The target is Ala-tRNA(Pro) hydrolase from Rhodospirillales.

Target sequence: MNAPAQITPDALLALLKSRGYRCSTVTHPPLHTVAQSRARRGEIAGGHCKNLFLKDKKGALWLVVTLEDRPVNLKGLKGRIDSAHLSFAKPDLLLDALGVAPGSVTPLALINDSTHRVRLVLDKEMLERHDRLNFHPLTNTRTTTIDTSDLLDFFHLTGHRPRIVSLAFETGEKDGASPAGGLAADG

Starting minibinder: MKIRELKEENREEFKKEFGVTDEKLFEKAVDFIVETFDEDDIKSKEDFLGLLEQAKDHIANFVRRNR

This is the structural model for those sequences.
Amino acid sequence: MNAPAQITPDALLALLKSRGYRCSTVTHPPLHTVAQSRARRGEIAGGHCKNLFLKDKKGALWLVVTLEDRPVNLKGLKGRIDSAHLSFAKPDLLLDALGVAPGSVTPLALINDSTHRVRLVLDKEMLERHDRLNFHPLTNTRTTTIDTSDLLDFFHLTGHRPRIVSLAFETGEKDGASPAGGLAADG
Amino acid sequence: MKIRELKEENREEFKKEFGVTDEKLFEKAVDFIVETFDEDDIKSKEDFLGLLEQAKDHIANFVRRNR
């Protein structure tokens, strides 16, 4: 892959199309609040995701991709991915590693991680429940819906081998259930 | 910088963004944020606000679960 240091959203979208990936992209206003983000979810099909850009005390960088309504227990996650103590990483580290601002964190930004500094973690249930997933294409004014198997091929293209782990420790109640009686689709 | 002090300066904005109207829920959310961020990384108010934006969905999930 011969991507520039900071690929543009349009260049990323062109790359996805050139690979023949099944994806579509909608444009919308920036989503500044949680309420705005939740309203958008009702308008776009497919799994809606959140992306946690974390660091651990040993300096490792992690990108954890899961469903938007899934609670994540960082202490429990530490044991599942064999990390040191996890915390959210600052925006300047995010920009340095992935070339995006807060509000635009996305696994599609792994195209910018040419030296493979970021370790990718994928929610097993997310991959099993949804044949399409939604992510920002390097900007918070667009949302790209991409076929899940094509997304996995994209990570192969960027050189990132995802660690696929269960994140059910917070939602380990029933198969397919969301926490505390909430519905996973709208959590 | 201390997260609890920064949270007081941002209290009303936080409550609006996450739909928090209960003081007990607000205090639980602050405790959760203390566990989620490394205070040693917060050198300015801008750092803290950036971390809140980074973690907005994570915090929103906590708030919904604990209503």
């Amino acid at each position: 892959m011969n991507a520039p240091a900071q690929i543009t959203p349009d260049a990323l979208l062109a790359l996805l199309k050139s690979r023949g990936y099944r994806c579509s992209t909608v444009t919308h206003p920036p989503l500044h609040t949680v309420a705005q983000s939740r309203a958008r979810r009702g308008e776009i099909a497919g799994g809606h995701c959140k992306n946690l850009f974390l660091k651990d005390k040993k300096g490792a960088l992690w990108l954890v991709v899961t469903l938007e309504d899934r609670p994540v227990n960082l202490k429990g996650l530490k044991g599942r991915i064999d990390s040191a103590h996890l915390s959210f990483a600052k925006p300047d580290l995010l920009l340095d590693a992935l070339g995006v601002a807060p509000g635009s964190v996305t696994p599609l930004a792994l195209i910018n991680d040419s030296t493979h500094r970021v370790r990718l973690v994928l929610d097993k249930e997310m991959l099993e429940r949804h044949d399409r997933l939604n992510f920002h294409p390097l900007t918070n004014t667009r949302t790209t819906t991409i076929d899940t198997s094509d997304l996995l091929d994209f990570f192969h293209l960027t050189g990132h081998r995802p660690r696929i782990v269960s994140l059910a420790f917070e939602t380990g109640e029933k198969d397919g259930a969301s926490p505390a009686g909430g519905l996973a689709a709208d959590g | 910088m201390k997260i609890r002090e920064l949270k007081e300066e941002n209290r009303e904005e936080f409550k609006k963004e996450f739909g928090v109207t209960d003081e007990k829920l607000f205090e639980k959310a602050v405790d959760f944020i203390v566990e989620t961020f490394d205070e040693d990384d917060i050198k300015s108010k801008e750092d803290f606000l950036g971390l809140l934006e980074q973690a907005k969905d994570h915090i929103a999930n906590f708030v919904r679960r604990n209503r």

All structures and effects on binding described here are computational predictions, and none has been tested by experiment.

The first variant, T36N/A55G, scored about level with the starting design, which was kept. At the end of the binder's second helix, Asn36 retained Thr36's backbone hydrogen bond and packing with target Phe88, a strand residue, and also reached target Leu74. In the third helix, Gly55 gave up most of Ala55's contact with Phe88. These small gains and losses may have cancelled.

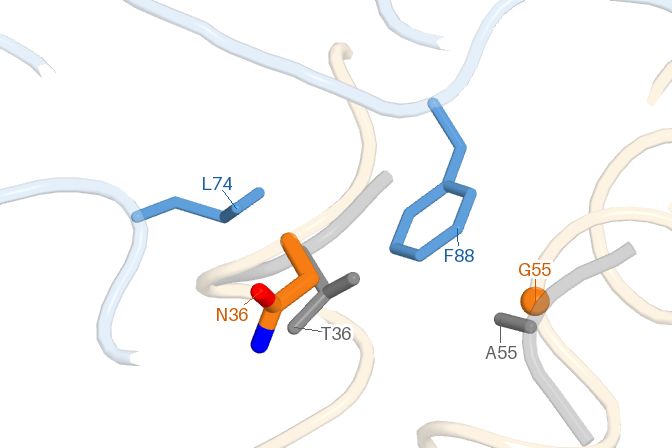
T36N/A55G is shown near target Leu74 and Phe88, with old side chains in gray, new ones in orange and target residues in blue. Only one of the repeated predictions is pictured each time, with dashes for its possible hydrogen bonds; a bond that most other predictions lack is treated as absent in the text.

T36S/Q54M scored above the starting design and became the best design so far. Ser36 preserved both interactions with target Phe88. In the third helix, Gln54 had hydrogen-bonded to the backbone of target Ala89 and rested against Leu94 and Pro102. Met54 traded that bond for broader packing, adding target Phe53, Ala89, Lys90 and Pro91. A flexible, nonpolar side chain plausibly suits this largely hydrophobic patch, although the two mutations were not separated.

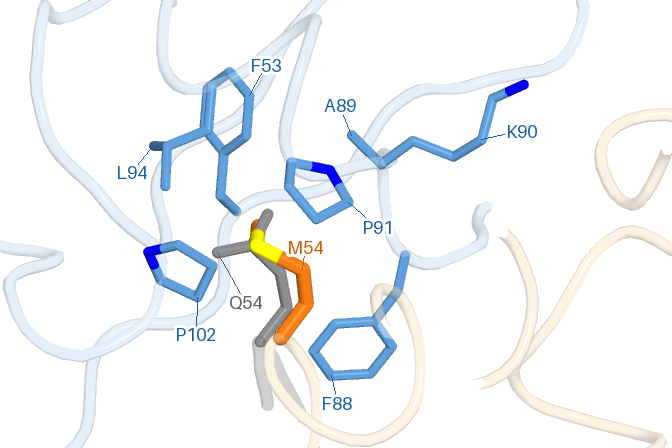
Q54M is shown among target Phe53, Phe88, Ala89, Lys90, Pro91, Leu94 and Pro102.

With G50Y/H58L, both in the third helix, the design scored far below the best so far. Tyr50 lay against target Pro91, which Gly50 had only grazed. Leu58 kept His58's contacts with target Leu52, Val72 and Phe88 and added Lys50. However, binder Met54 lost target Phe53, binder Asp47 stopped packing against target Lys90, and binder Glu53 left target Pro102. The new side chains may have disturbed the seating of the helix.

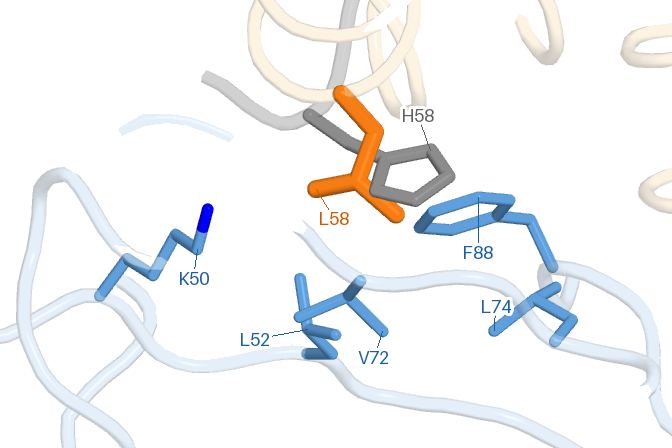
H58L is shown with target Lys50, Leu52, Val72, Leu74 and Phe88.

D38M/R64K also scored far below the best design so far. Asp38, in the binder loop after the second helix, had formed a salt bridge with target Lys57. Met38 merely packed against target Asp56, Lys57 and Ser87, probably a poor exchange on so polar a surface. In the third helix, Lys64 lost Arg64's packing against target Arg38 while keeping a positive charge beside it.

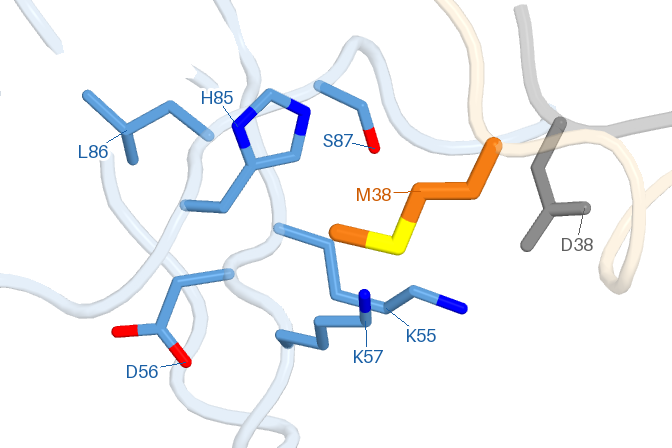
D38M is shown beside target Lys55, Asp56, Lys57, His85, Leu86 and Ser87.

The variant S36T/D47L scored far below the best design so far and adopted a different pose. Ser36 had been paired with target Phe88, whereas Thr36 met target His156, Arg161 and Pro162. Asp47, in the third helix, had formed a salt bridge with target Lys90, while Leu47 lay against target Lys124 and Ile164. Since Thr36 had suited the original pose in the starting design, losing the acid is the likelier cause.

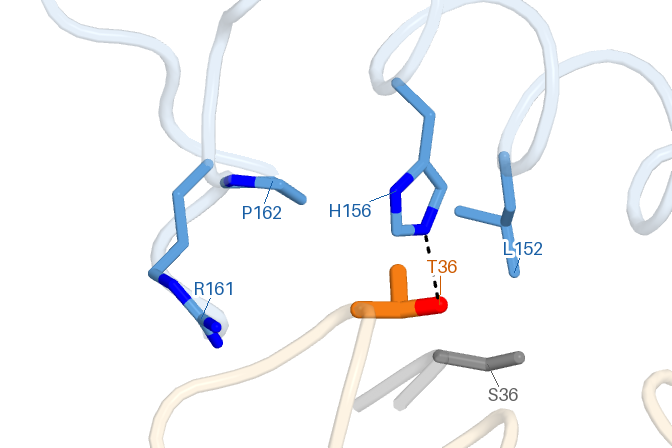
S36T is shown near target Leu152, His156, Arg161 and Pro162, with the old binder laid onto the new pose.

L51I/A55P scored far below the best design so far, and the binder could not be placed reliably. Leu51 and Ala55, a turn apart in the third helix, had both rested on target Phe88, with Leu51 also touching Lys90. Proline lacks the amide hydrogen needed within a helix, and isoleucine branches close to the backbone, so either could have distorted this face.

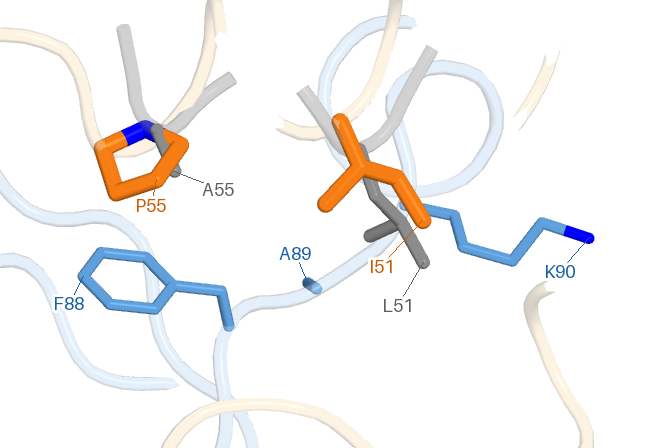
L51I/A55P is shown with target Phe88, Ala89 and Lys90.

For G50K/M54F, the prediction again scored far below the best design so far, with no dependable pose from which to read new contacts. Gly50 had sat at the edge of target Pro91, and Met54 had fitted among target Phe53, Leu94, Pro102 and their neighbors. A rigid ring may not fit where methionine did, and the binder's new lysine may have been unwelcome near target Lys90.

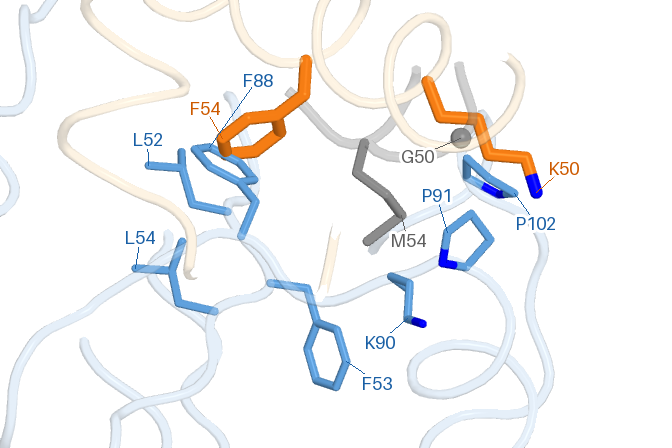
G50K/M54F is laid onto the earlier design's pose, with target Leu52, Phe53, Leu54, Phe88, Lys90, Pro91 and Pro102.

D38Y/K56W scored below the best design so far, and the pose shifted. Tyr38 replaced the salt bridge to target Lys57 with packing around Lys55, Lys57 and His85 and hydrogen bonds to Lys57, His85 and Ser87. In the third helix, Trp56 kept Lys56's contact with target Val34 but lost its hydrogen bond to the backbone of target His32. Binder Asp57, Ala60 and Asn61 also lost contacts, so the tyrosine's gains apparently did not cover the losses.

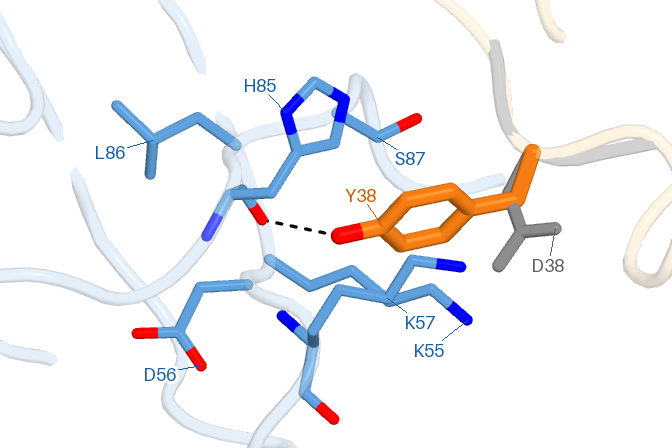
D38Y is shown near target Lys55, Asp56, Lys57, His85, Leu86 and Ser87, with the old binder laid onto the new pose.

The pair D38P/L51E scored far below the best design so far. Pro38 gave up the salt bridge to target Lys57 and only brushed Ser87. Glu51 gained a salt bridge with target Lys90 but lost Leu51's packing on Phe88, and binder Asp47 no longer packed against that lysine. A further acid near Lys90 seems not to have compensated for the lost hydrophobic contact and loop charge.

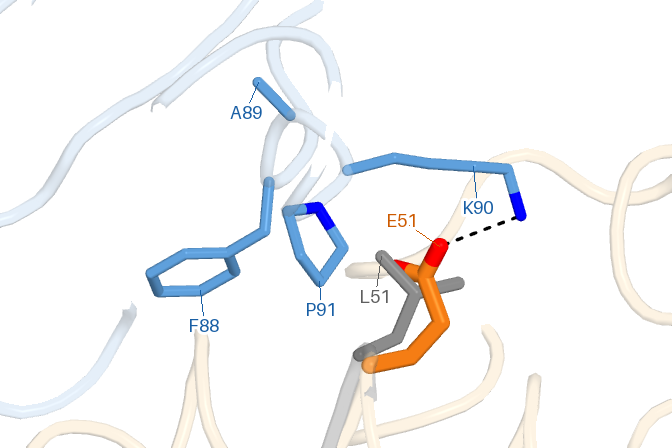
L51E is shown with target Phe88, Ala89, Lys90 and Pro91, with the old binder laid onto the new pose.

R67Q scored about the same as the best design so far and was not carried forward. Neither arginine nor glutamine at the binder's C-terminus made a lasting contact with the target. Binder Asp41 lost its packing on target Lys90, and binder Asn61 its hydrogen bond to the backbone of target Glu68, at little apparent cost.

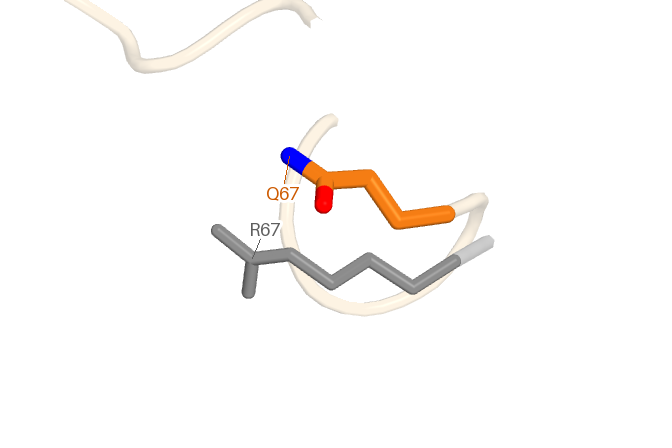
R67Q is shown with no target residue close enough to be drawn.

K56F/R65N scored far below the best design so far and left the binder's position uncertain. These third-helix mutations removed the lysine that had contacted target His32 and Val34 and the arginine that had lain against target Pro71. Phenylalanine cannot supply a side-chain hydrogen bond, and asparagine has a much shorter reach, but the blame could not be assigned to either.

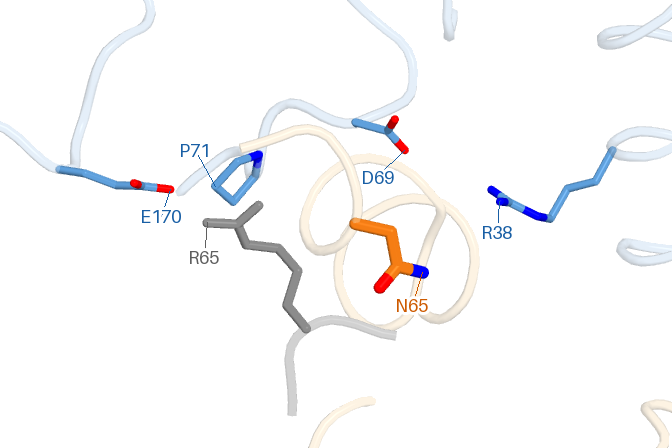
R65N is laid onto the earlier design's pose, near target Arg38, Asp69, Pro71 and Glu170.

F37I/N61V scored on a par with the best design so far, which stayed unchanged. In the binder loop, Ile37 lost Phe37's packing on target Phe88 and only skimmed Ser87, while binder Met54 picked up contact with Phe88. In the third helix, Val61 exchanged Asn61's hydrogen bonds to the backbone of target Glu68 and Asp69 for packing on Lys50, Asp69 and Pro71. The new packing may have offset what was lost.

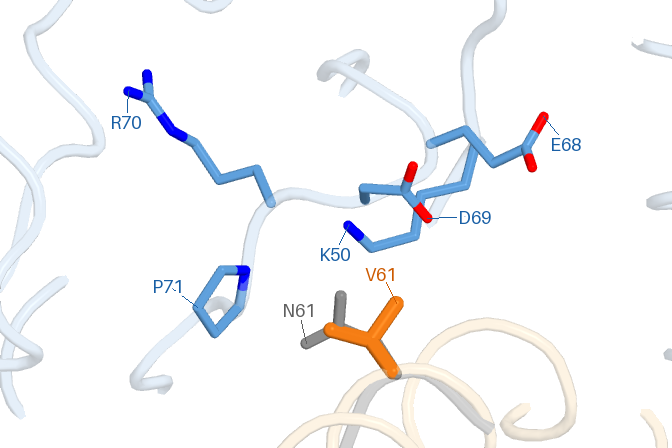
N61V is shown with target Lys50, Glu68, Asp69, Arg70 and Pro71.

D57W/H58Y, at adjacent third-helix positions, scored far below the best design so far and shifted the pose. Asp57 had formed a salt bridge with target Arg41 and packed on Lys50, but Trp57 lay against target Pro102 and Gly103 instead. Tyr58 made no consistent contact, abandoning His58's site on target Leu52, Val72 and Phe88. The larger rings probably could not be accommodated in the original arrangement.

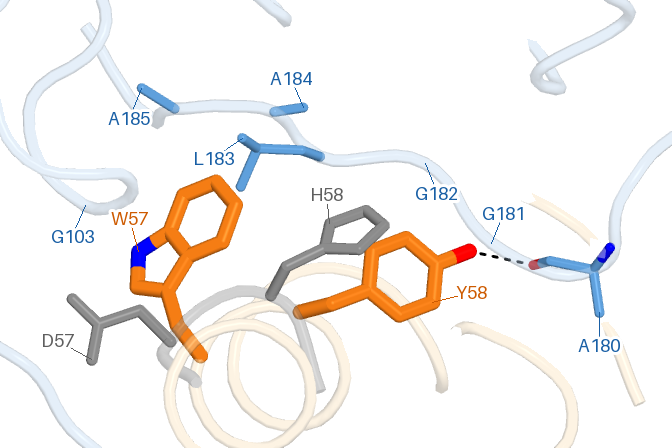
D57W/H58Y is shown with target Gly103 and the stretch from Ala180 to Ala185, with the old binder laid onto the new pose.

The single mutation M54L scored below the best design so far. Leu54 still touched target Lys90, Pro91, Leu94 and Pro102, but lost Phe53 and Ala89. Hydrophobicity alone was therefore not enough, and methionine's longer, unbranched side chain probably reaches parts of this patch that leucine cannot.

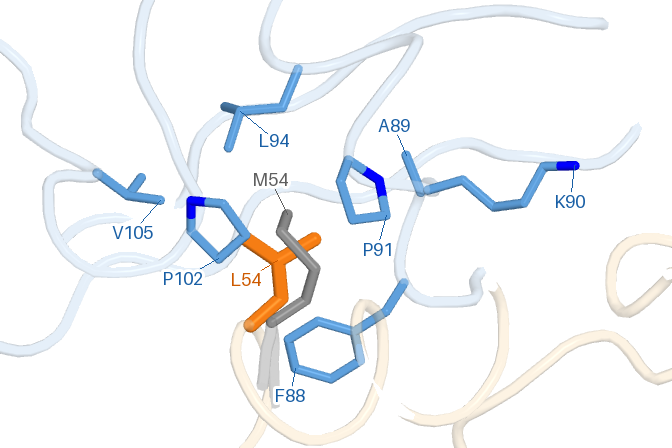
M54L is shown among target Phe88, Ala89, Lys90, Pro91, Leu94, Pro102 and Val105.

E13F scored above the best design so far and replaced it. Position 13 lies in the binder's first helix, where neither glutamate nor phenylalanine contacted the target consistently, so the interface does not explain the gain. An effect on the binder's own fold is possible, but that is conjecture.

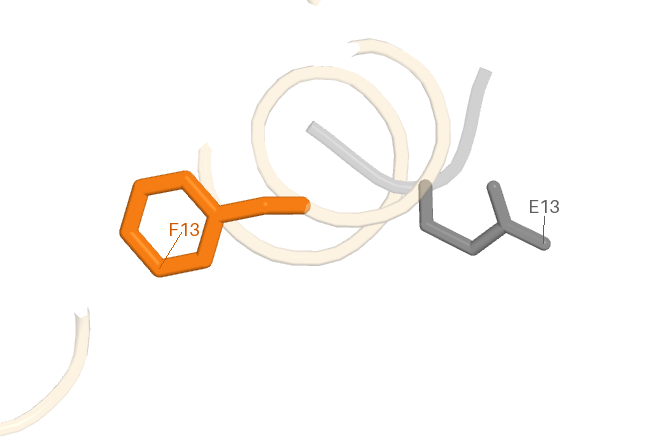
E13F is shown with no target residue near enough to be drawn.

The best design overall carried E13F/T36S/Q54M and scored far above the starting design, with a confidently predicted interface.

Final sequence: MKIRELKEENREFFKKEFGVTDEKLFEKAVDFIVESFDEDDIKSKEDFLGLLEMAKDHIANFVRRNR

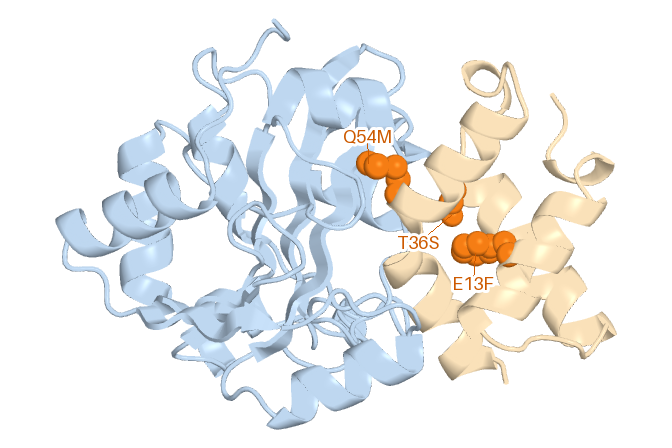
The final complex is shown with the target in pale blue, the binder in pale orange and the side chains that differ from the start as orange spheres.

The predictions favor a binder that surrounds target Phe88 with its third helix and the end of its second. Ser36 supplied a backbone hydrogen bond there, while Leu51, Ala55 and His58 packed against the ring, with His58 also reaching target Leu52 and Val72. Position 54 appears to want a long, flexible, nonpolar side chain for the patch around target Phe53, Leu94 and Pro102, and methionine's advantage over leucine was the one interface preference tested in isolation. Around this core, the models favor acids: binder Asp38 and Asp40 facing target Lys57, Asp41 facing target Lys55, and Asp47 facing target Lys90. Binder Arg64 and Arg65 added salt bridges to target Asp69 and Glu170.

Binder positions 36, 37, 61 and 67 tolerated some change. The predictions argue against removing the acids at 38 or 47, replacing Leu51 or His58, putting proline in the third helix, or introducing bulky side chains at 50, 56 or 57, though each of these warnings rests on paired mutations. Extra contacts at one position were often outweighed, it seems, by losses elsewhere along the interface.